Mutating a minibinder against CheD

The starting design is a 63-residue minibinder that lays its second strand alongside a strand of the target, with two helices adding contacts. The target is the probable chemoreceptor glutamine deamidase CheD from Gammaproteobacteria. All structures and binding effects here are computed, not measured.

Target: MAQQTKKPLVLLPGDLVFGKGTRPMTTLLGSCVAITLWHPGKHFGGMCHFVLPRRPEGIKDGNSRPDPRYAVDCMRIFRDLALKRGTRLTEFQGRIFGGGNMLPGSNDASLRELADSSPVGDINAAEAFAGLTAEGVRVMEADVGEQGYRRVWFYPCSGKVEVKFVALSASQPRYGI

Starting binder: MAIVFSITPTDSEGSTDEYDWVVVVDLEDIKEEEIEKNLNRIESDFDDDDVSIIVTDYEDYIK

Predicted starting complex, target first:
């Protein structure tokens, strides 16, 4: 067992991981978005897998209780965790992945072209960019949108990110990953 | 409601430069069953290692 001695830590939707170590982080993204943060001077960072930009209206938010299912809350959690480690978010490099369209040739595509053409994936990607920019995080890369899904591997020691995109128009079987 | 799983090696002394991870998870309800379910899946990602995992409420962890 050579290169895989470091089993990846898997993020499910709504997970956020932050820390230092040689173990990669991985996640599978449809319309959800992952943000990676990497500290180039201290060689650590984190990744989140958020589902929506912000908590839906009418749901009680419990003012002091962030929820990593939401992009806005992920940025708050990252800020808190960075501060706890004696760093500021402005010291990190950010990258954005995901926001794809999982419904191949669906009725959603037709509705999207008629009026409100911003699918959930595009909205999530835009919110990730806005959140990083508001925190003063330099966005080094964005691999977002299109019709398909992505698997991402983030290596917090090196800051390396690997992305594999699978297009749904290639007639891939749909399965719940 | 955010719960924090803090993961460190169980060897006698880990430095701050070694392995220290946090996983922040949203749990709709804080039930022992849901915490155990998440603990088990996180532990399985570290089954190639000997780790200690501490479960903490987000607000308590950040303070």

Binder D20, V22 and V24 pair backbones with target K20, F18 and L16, while binder W21 rests among target V17, R23, M25 and their neighbours. The first helix and the acidic loop after it meet target K7, L9 and R23; the second helix covers target I77, D80 and L81. Mutations always refer to the binder, and each candidate is compared with the baseline, the best design so far.

1. Q: F46 lies against target L9 and R23, and D48 forms a salt bridge with that arginine. How does F46→G/D48→E affect the bound state? A: It is predicted to be greatly destabilised. Neither position keeps a steady contact. Glycine removes the ring and may loosen the helix, though the longer acid could share the blame.

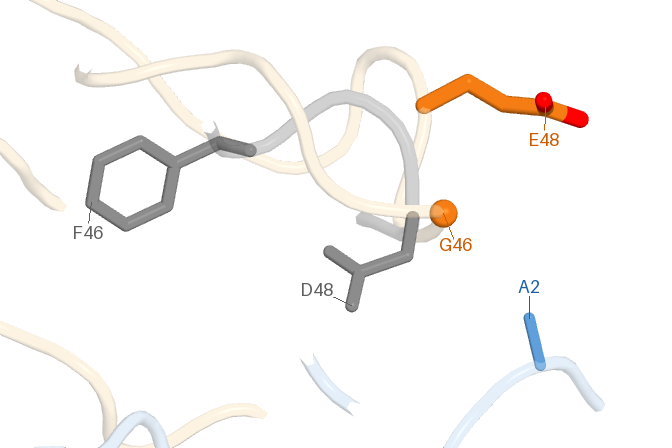
F46→G/D48→E near target A2, with the old binder overlaid on the new pose, old side chains gray, new ones orange and target residues blue. Dashes in these pictures mark polar contacts in a single prediction; only those that persist from model to model count as bonds in the text.

2. Q: R41 and D48 pair with target D15 and R23, and I62 touches target D80. Is R41→E/D48→V/I62→V a weaker or stronger partner? A: Much weaker, the prediction says. V62 still reaches target D80, but both salt bridges vanish and the binder shifts. Lost charge complementarity is the likely cause.

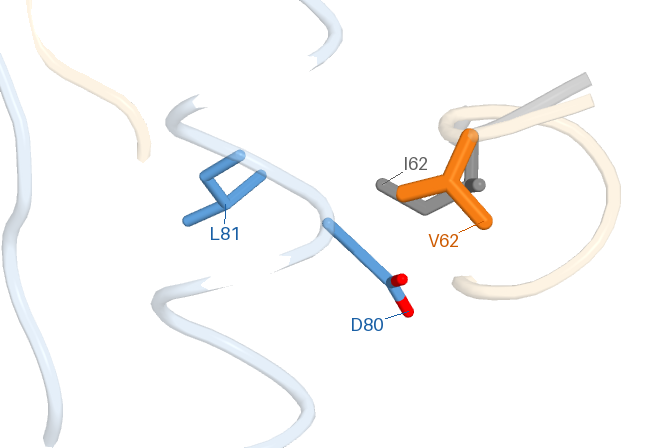
I62→V with target D80 and L81.

3. Q: V25 only grazes target G14, D15 and P68, while F46 rests on target L9 and R23. Would V25→T/F46→M bind any differently? A: Essentially no, as modelled. The pose shifts and T25 has no lasting contact, but M46 keeps both partners, suggesting that a flexible hydrophobic chain can replace the ring.

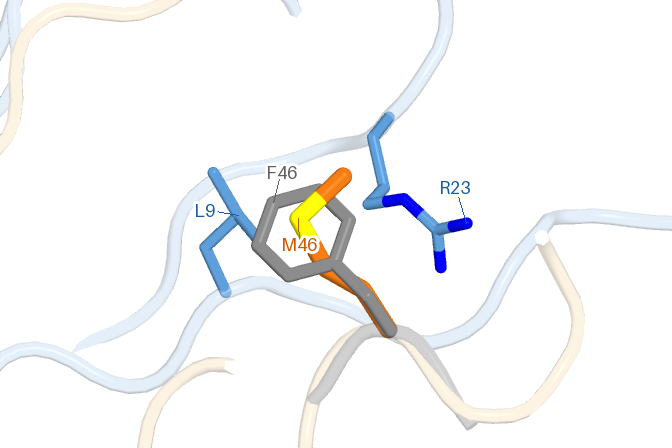
F46→M with target L9 and R23.

4. Q: A2 brushes target P66 and P68, V23 meets target L9 and V17, and Y58 hydrogen-bonds to target D80. A colleague expects A2→P/V23→I/Y58→W to bind more poorly; do you? A: No, predicted binding is comparable. P2 contacts target R65 and P66, I23 keeps the same neighbours, and W58 trades the hydrogen bond for contact with target L81. Gains and losses may cancel.

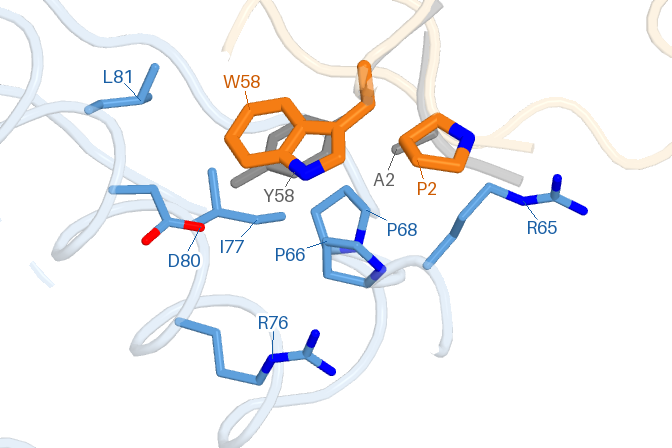
Y58→W and A2→P with target R65, P66, I77, D80 and L81.

5. Q: V22 sits against target F18 and L81, and D45 against target L9 and V10. What is V22→D/D45→N likely to do to binding? A: Enhance it, by prediction, and this becomes the baseline. D22 keeps the strand pairing and adds a salt bridge to target R85, while N45 preserves the hydrogen bonds to target V10 and R23. The new charge pair may help, but neither mutation is tested alone.

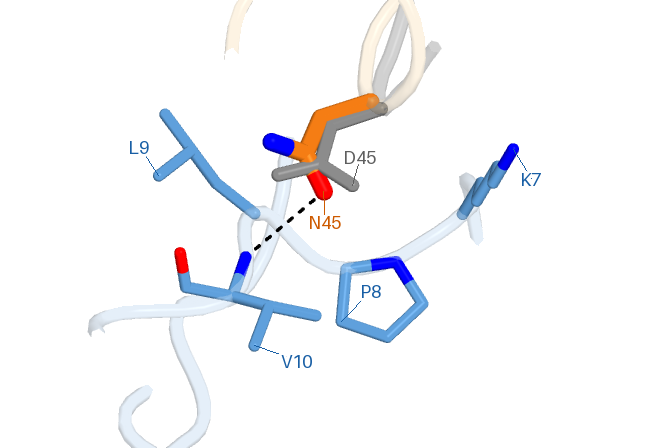
D45→N with target K7, P8, L9 and V10.

6. Q: Y19 skims target K20 and G21, while F46 and D48 both engage target R23. How would you characterise the bound state after Y19→I/F46→A/D48→G? A: Severely destabilised, in the model. I19 reaches target R23, but A46 and G48 scarcely do, and binder D47 loses its salt bridge to target K7. Small residues probably leave this patch unsupported.

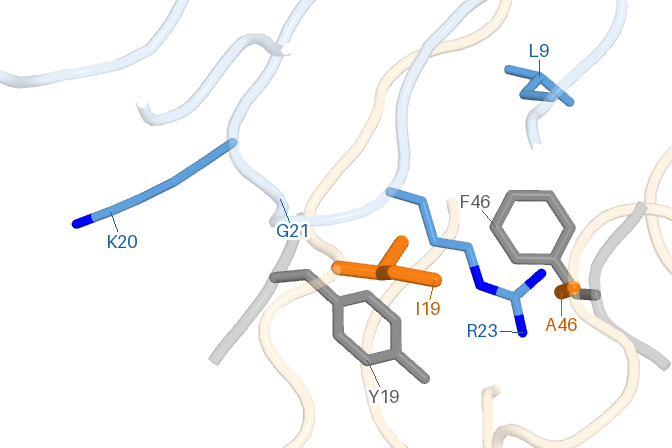
Y19→I and F46→A with target L9, K20, G21 and R23.

7. Q: Loop residue D17 has no steady partner, W21 lies by target R23 and M25, and D26 pairs with target R69 close to the like-charged target D67. Does D17→E/W21→F/D26→F make a weaker or stronger partner? A: Stronger, as computed, so all three mutations join the baseline. E17 forms a salt bridge with target K6 and hydrogen bonds with target T22. F21 adds target L9 and V17, and F26 rests on target D67 without the former salt bridge. Longer reach, better fit and relieved repulsion could each contribute.

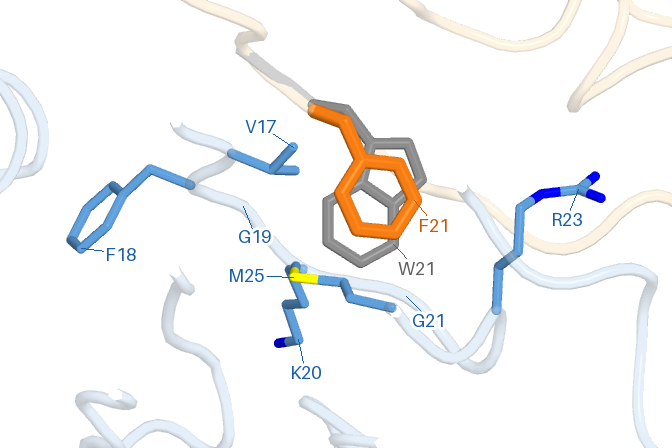
W21→F with target V17, G19, K20, G21, R23 and M25.

8. Q: E18 and third-strand I53 lack steady target contacts, and Y19 has only glancing ones. Would E18→V/Y19→F/I53→V change binding? A: No real change is predicted. The replacements stay just as detached, which probably explains why.

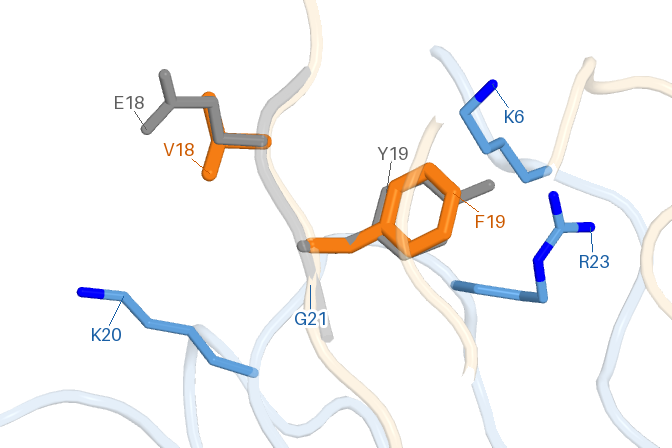
Y19→F and E18→V with target K6, K20, G21 and R23.

9. Q: F46 covers target L9 and R23, and D47 pairs with target K7. Does F46→D/D47→E bind more poorly, as my colleague thinks? A: Yes, predicted binding is far poorer. D46 merely brushes target K7, and E47 holds no steady contact. A short, charged side chain seems ill suited to covering leucine and the hydrocarbon stem of arginine.

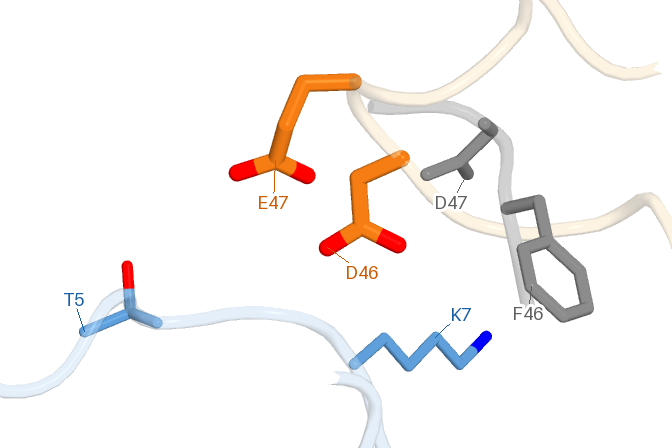
F46→D/D47→E near target T5 and K7, with the old binder overlaid on the new pose.

10. Q: N45 and F46 share target L9, and Y58 hydrogen-bonds to target D80. What should N45→S/F46→L/Y58→F do to binding? A: Likely nothing, by the calculation. Hydrogen bonds disappear at binder positions 45 and 58, but S45 retains target L9, L46 retains target R23, and F58 adds target L81. The remaining packing apparently suffices.

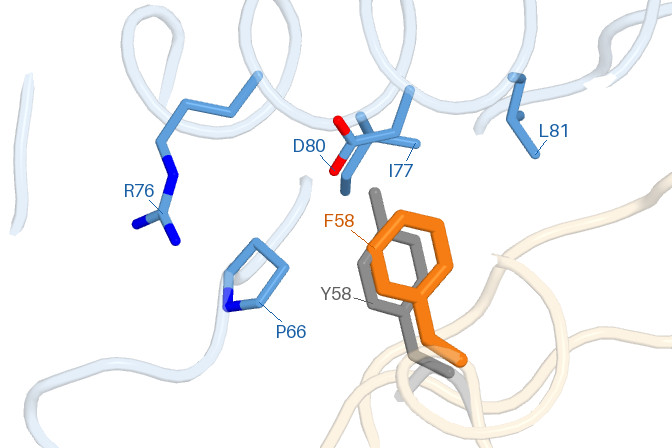
Y58→F with target P66, I77, D80 and L81.

11. Q: V23, D47 and E59 touch target V17, K7 and R65, respectively. What is the impact of V23→W/D47→A/E59→D on the bound state? A: Its computed stability is about the same. W23 spreads onto target L9 and V10 and hydrogen-bonds to target D15, while A47 and D59 lose the old contacts. The larger ring may offset those losses, or none may matter much.

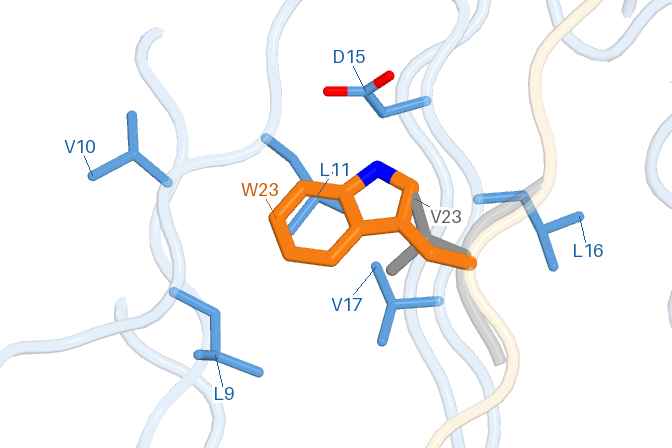
V23→W with target L9, V10, D15 and V17.

12. Q: M1, A2 and F26 line a target loop at R65, P66 and D67. Is M1→Q/A2→V/F26→Y a weaker or stronger partner? A: Neither, as predicted. Q1 hydrogen-bonds to target R65, V2 meets target R65 and P68, and Y26 adds target R69, which loses its salt bridge to binder E28. This looks like an even exchange.

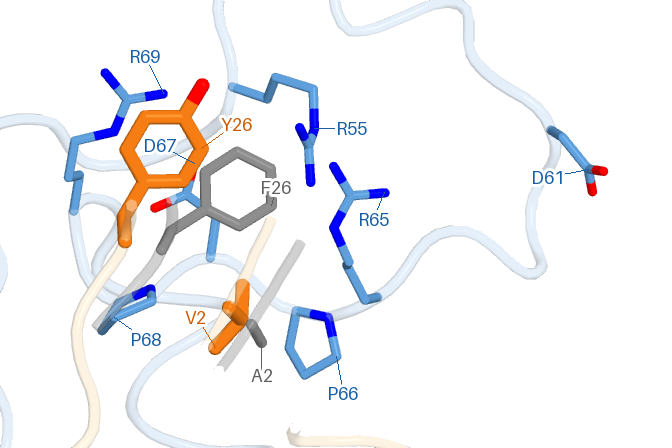
F26→Y and A2→V with target R65, P66, D67, P68 and R69.

13. Q: D22 pairs with target R85, and N45 hydrogen-bonds to target V10. Would D22→V/N45→D, restoring the starting residues, bind differently from the baseline? A: Not appreciably, in the model. V22 exchanges the salt bridge for packing against target F18 and L81. The earlier advantage of D22 with N45 may therefore depend on the surrounding binder sequence; the contacts do not explain how.

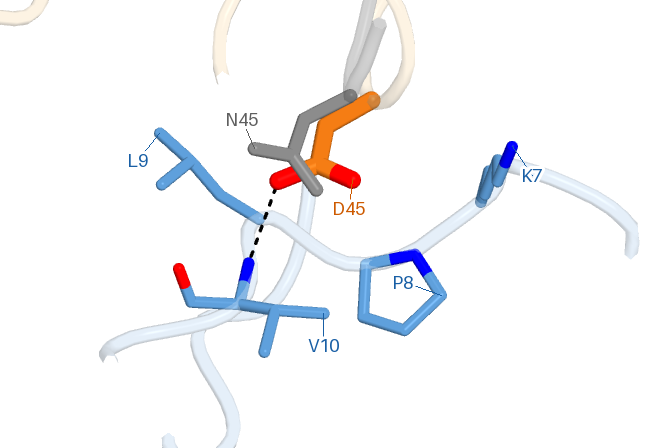
N45→D with target K7, P8, L9 and V10.

14. Q: E17 engages target K6 and T22, F21 has a broad footprint including target V17 and P156, and Y58 bonds to target D80. My colleague suspects that E17→D/F21→Y/Y58→F weakens binding; what is your opinion? A: Modelled binding is comparable. D17 loses its contacts, Y21 packs less widely but hydrogen-bonds to the backbone of target R23, and F58 again reaches target L81. The E17 contacts thus seem dispensable in this combination.

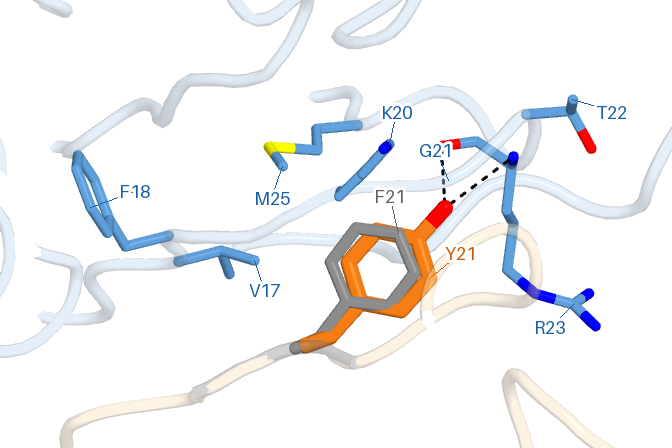
F21→Y with target V17, K20, G21, R23 and M25.

15. Q: Y19 hovers near target K20, G21 and R23, and D49 pairs with target K6. What is the likely effect of Y19→F/D49→V? A: Little or none is predicted. F19 stays peripheral and V49 loses the salt bridge. Binder E17 leaves target T22 and gains a bridge to target R23, perhaps compensating.

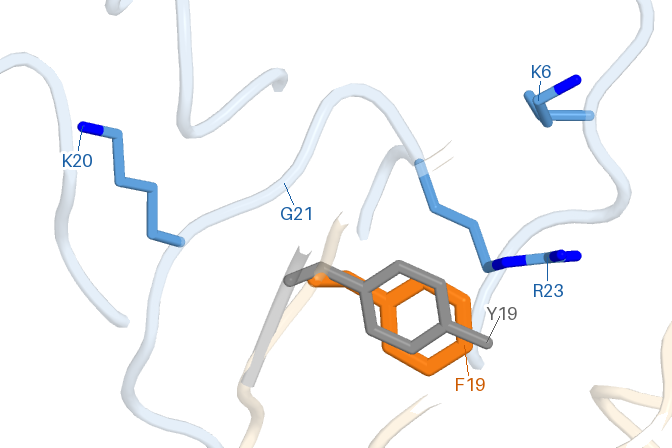
Y19→F with target K6, K20, G21 and R23.

16. Q: A2 touches target P66, F46 target L9 and R23, and Y58 target P66, I77 and D80. How does the bound state respond to A2→I/F46→Y/Y58→H? A: It is sharply destabilised in the prediction. Although I2 adds target P68 and I77, Y46 loses target L9 and H58 hardly reaches its neighbours. More polar rings plausibly weaken the packing of both helices, though their shares cannot be separated.

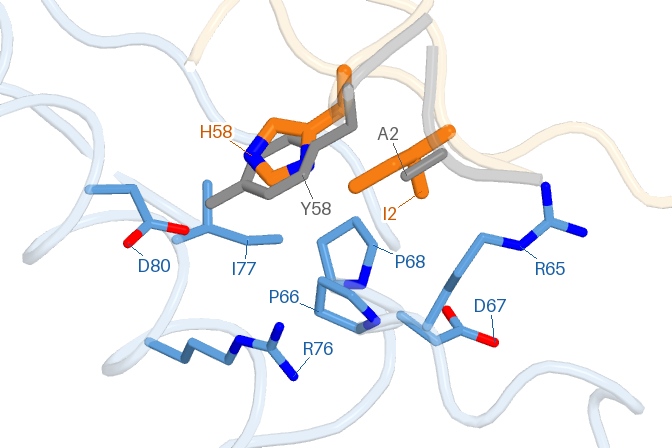
Y58→H and A2→I with target P66, P68, I77 and D80.

17. Q: S12 has no steady target contact, and Y19 sits at the rim of the interface. Is S12→G/Y19→F a weaker or stronger partner? A: Apparently neither, as computed. G12 remains unengaged and F19 grazes target K20 and G21, so neither lost hydroxyl seems important.

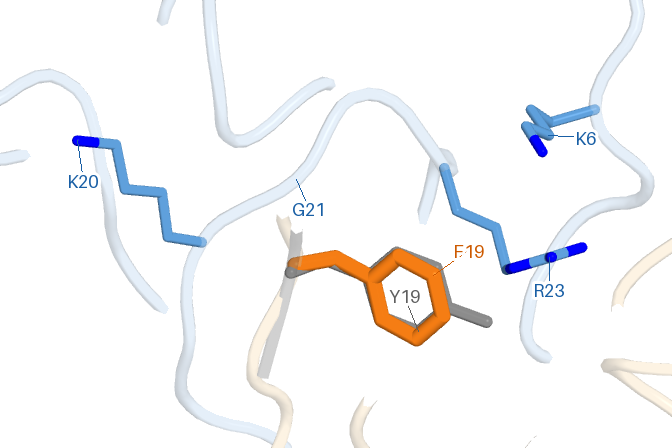
Y19→F beside target K6, K20, G21 and R23.

18. Q: D22 pairs with target R85, F26 touches target D67, and I62 touches target D80. Would D22→I/F26→N/I62→N alter binding? A: No, predicted binding is much the same. I22 lies against target F18 and L81, while N26 and N62 hydrogen-bond to target D67 and D80. Neutral amides appear to suit these acids about as well as hydrophobic groups do.

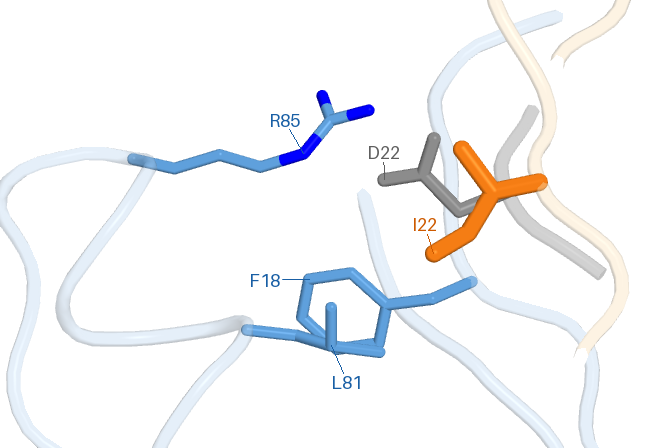
D22→I with target F18, L81 and R85.

The best predicted design is candidate 7, which carries D17→E/W21→F/V22→D/D26→F/D45→N relative to the start and has a confidently modelled interface.

Final binder: MAIVFSITPTDSEGSTEEYDFDVVVFLEDIKEEEIEKNLNRIESNFDDDDVSIIVTDYEDYIK

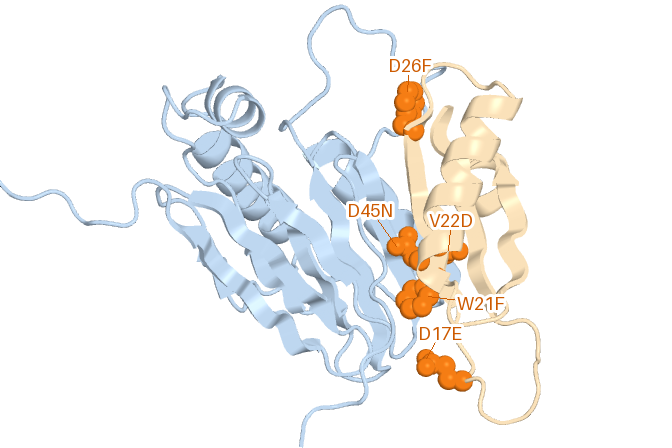
The final complex, with the target pale blue, the binder pale orange and side chains that differ from the start as orange spheres.

What does this target want from a binder? The predictions favour a strand that pairs through binder positions 20, 22 and 24, with an aromatic ring at 21 against target R23 and M25. Position 22 accepts either an acid facing target R85 or a branched hydrophobic residue facing target F18 and L81. An uncharged residue at 26, beside target D67, and glutamate at 17 belong to a favoured combination, though their separate benefits are unproven.

On the binder's helices, the predictions favour a sizeable hydrophobic residue at 46 (phenylalanine, methionine or leucine) and tyrosine, phenylalanine or tryptophan at 58. They also favour keeping binder R41 opposite target D15 and binder D48 opposite target R23, whereas the acids at binder 47 and 49 appear replaceable.

The binder changes to avoid, each seen only alongside other mutations, are glycine, alanine, aspartate or tyrosine at 46, histidine at 58, charge reversal at 41 and replacement of D48. Every large predicted loss involves position 46 or 48, so preserve that end of the first helix and its adjoining loop before adding contacts elsewhere.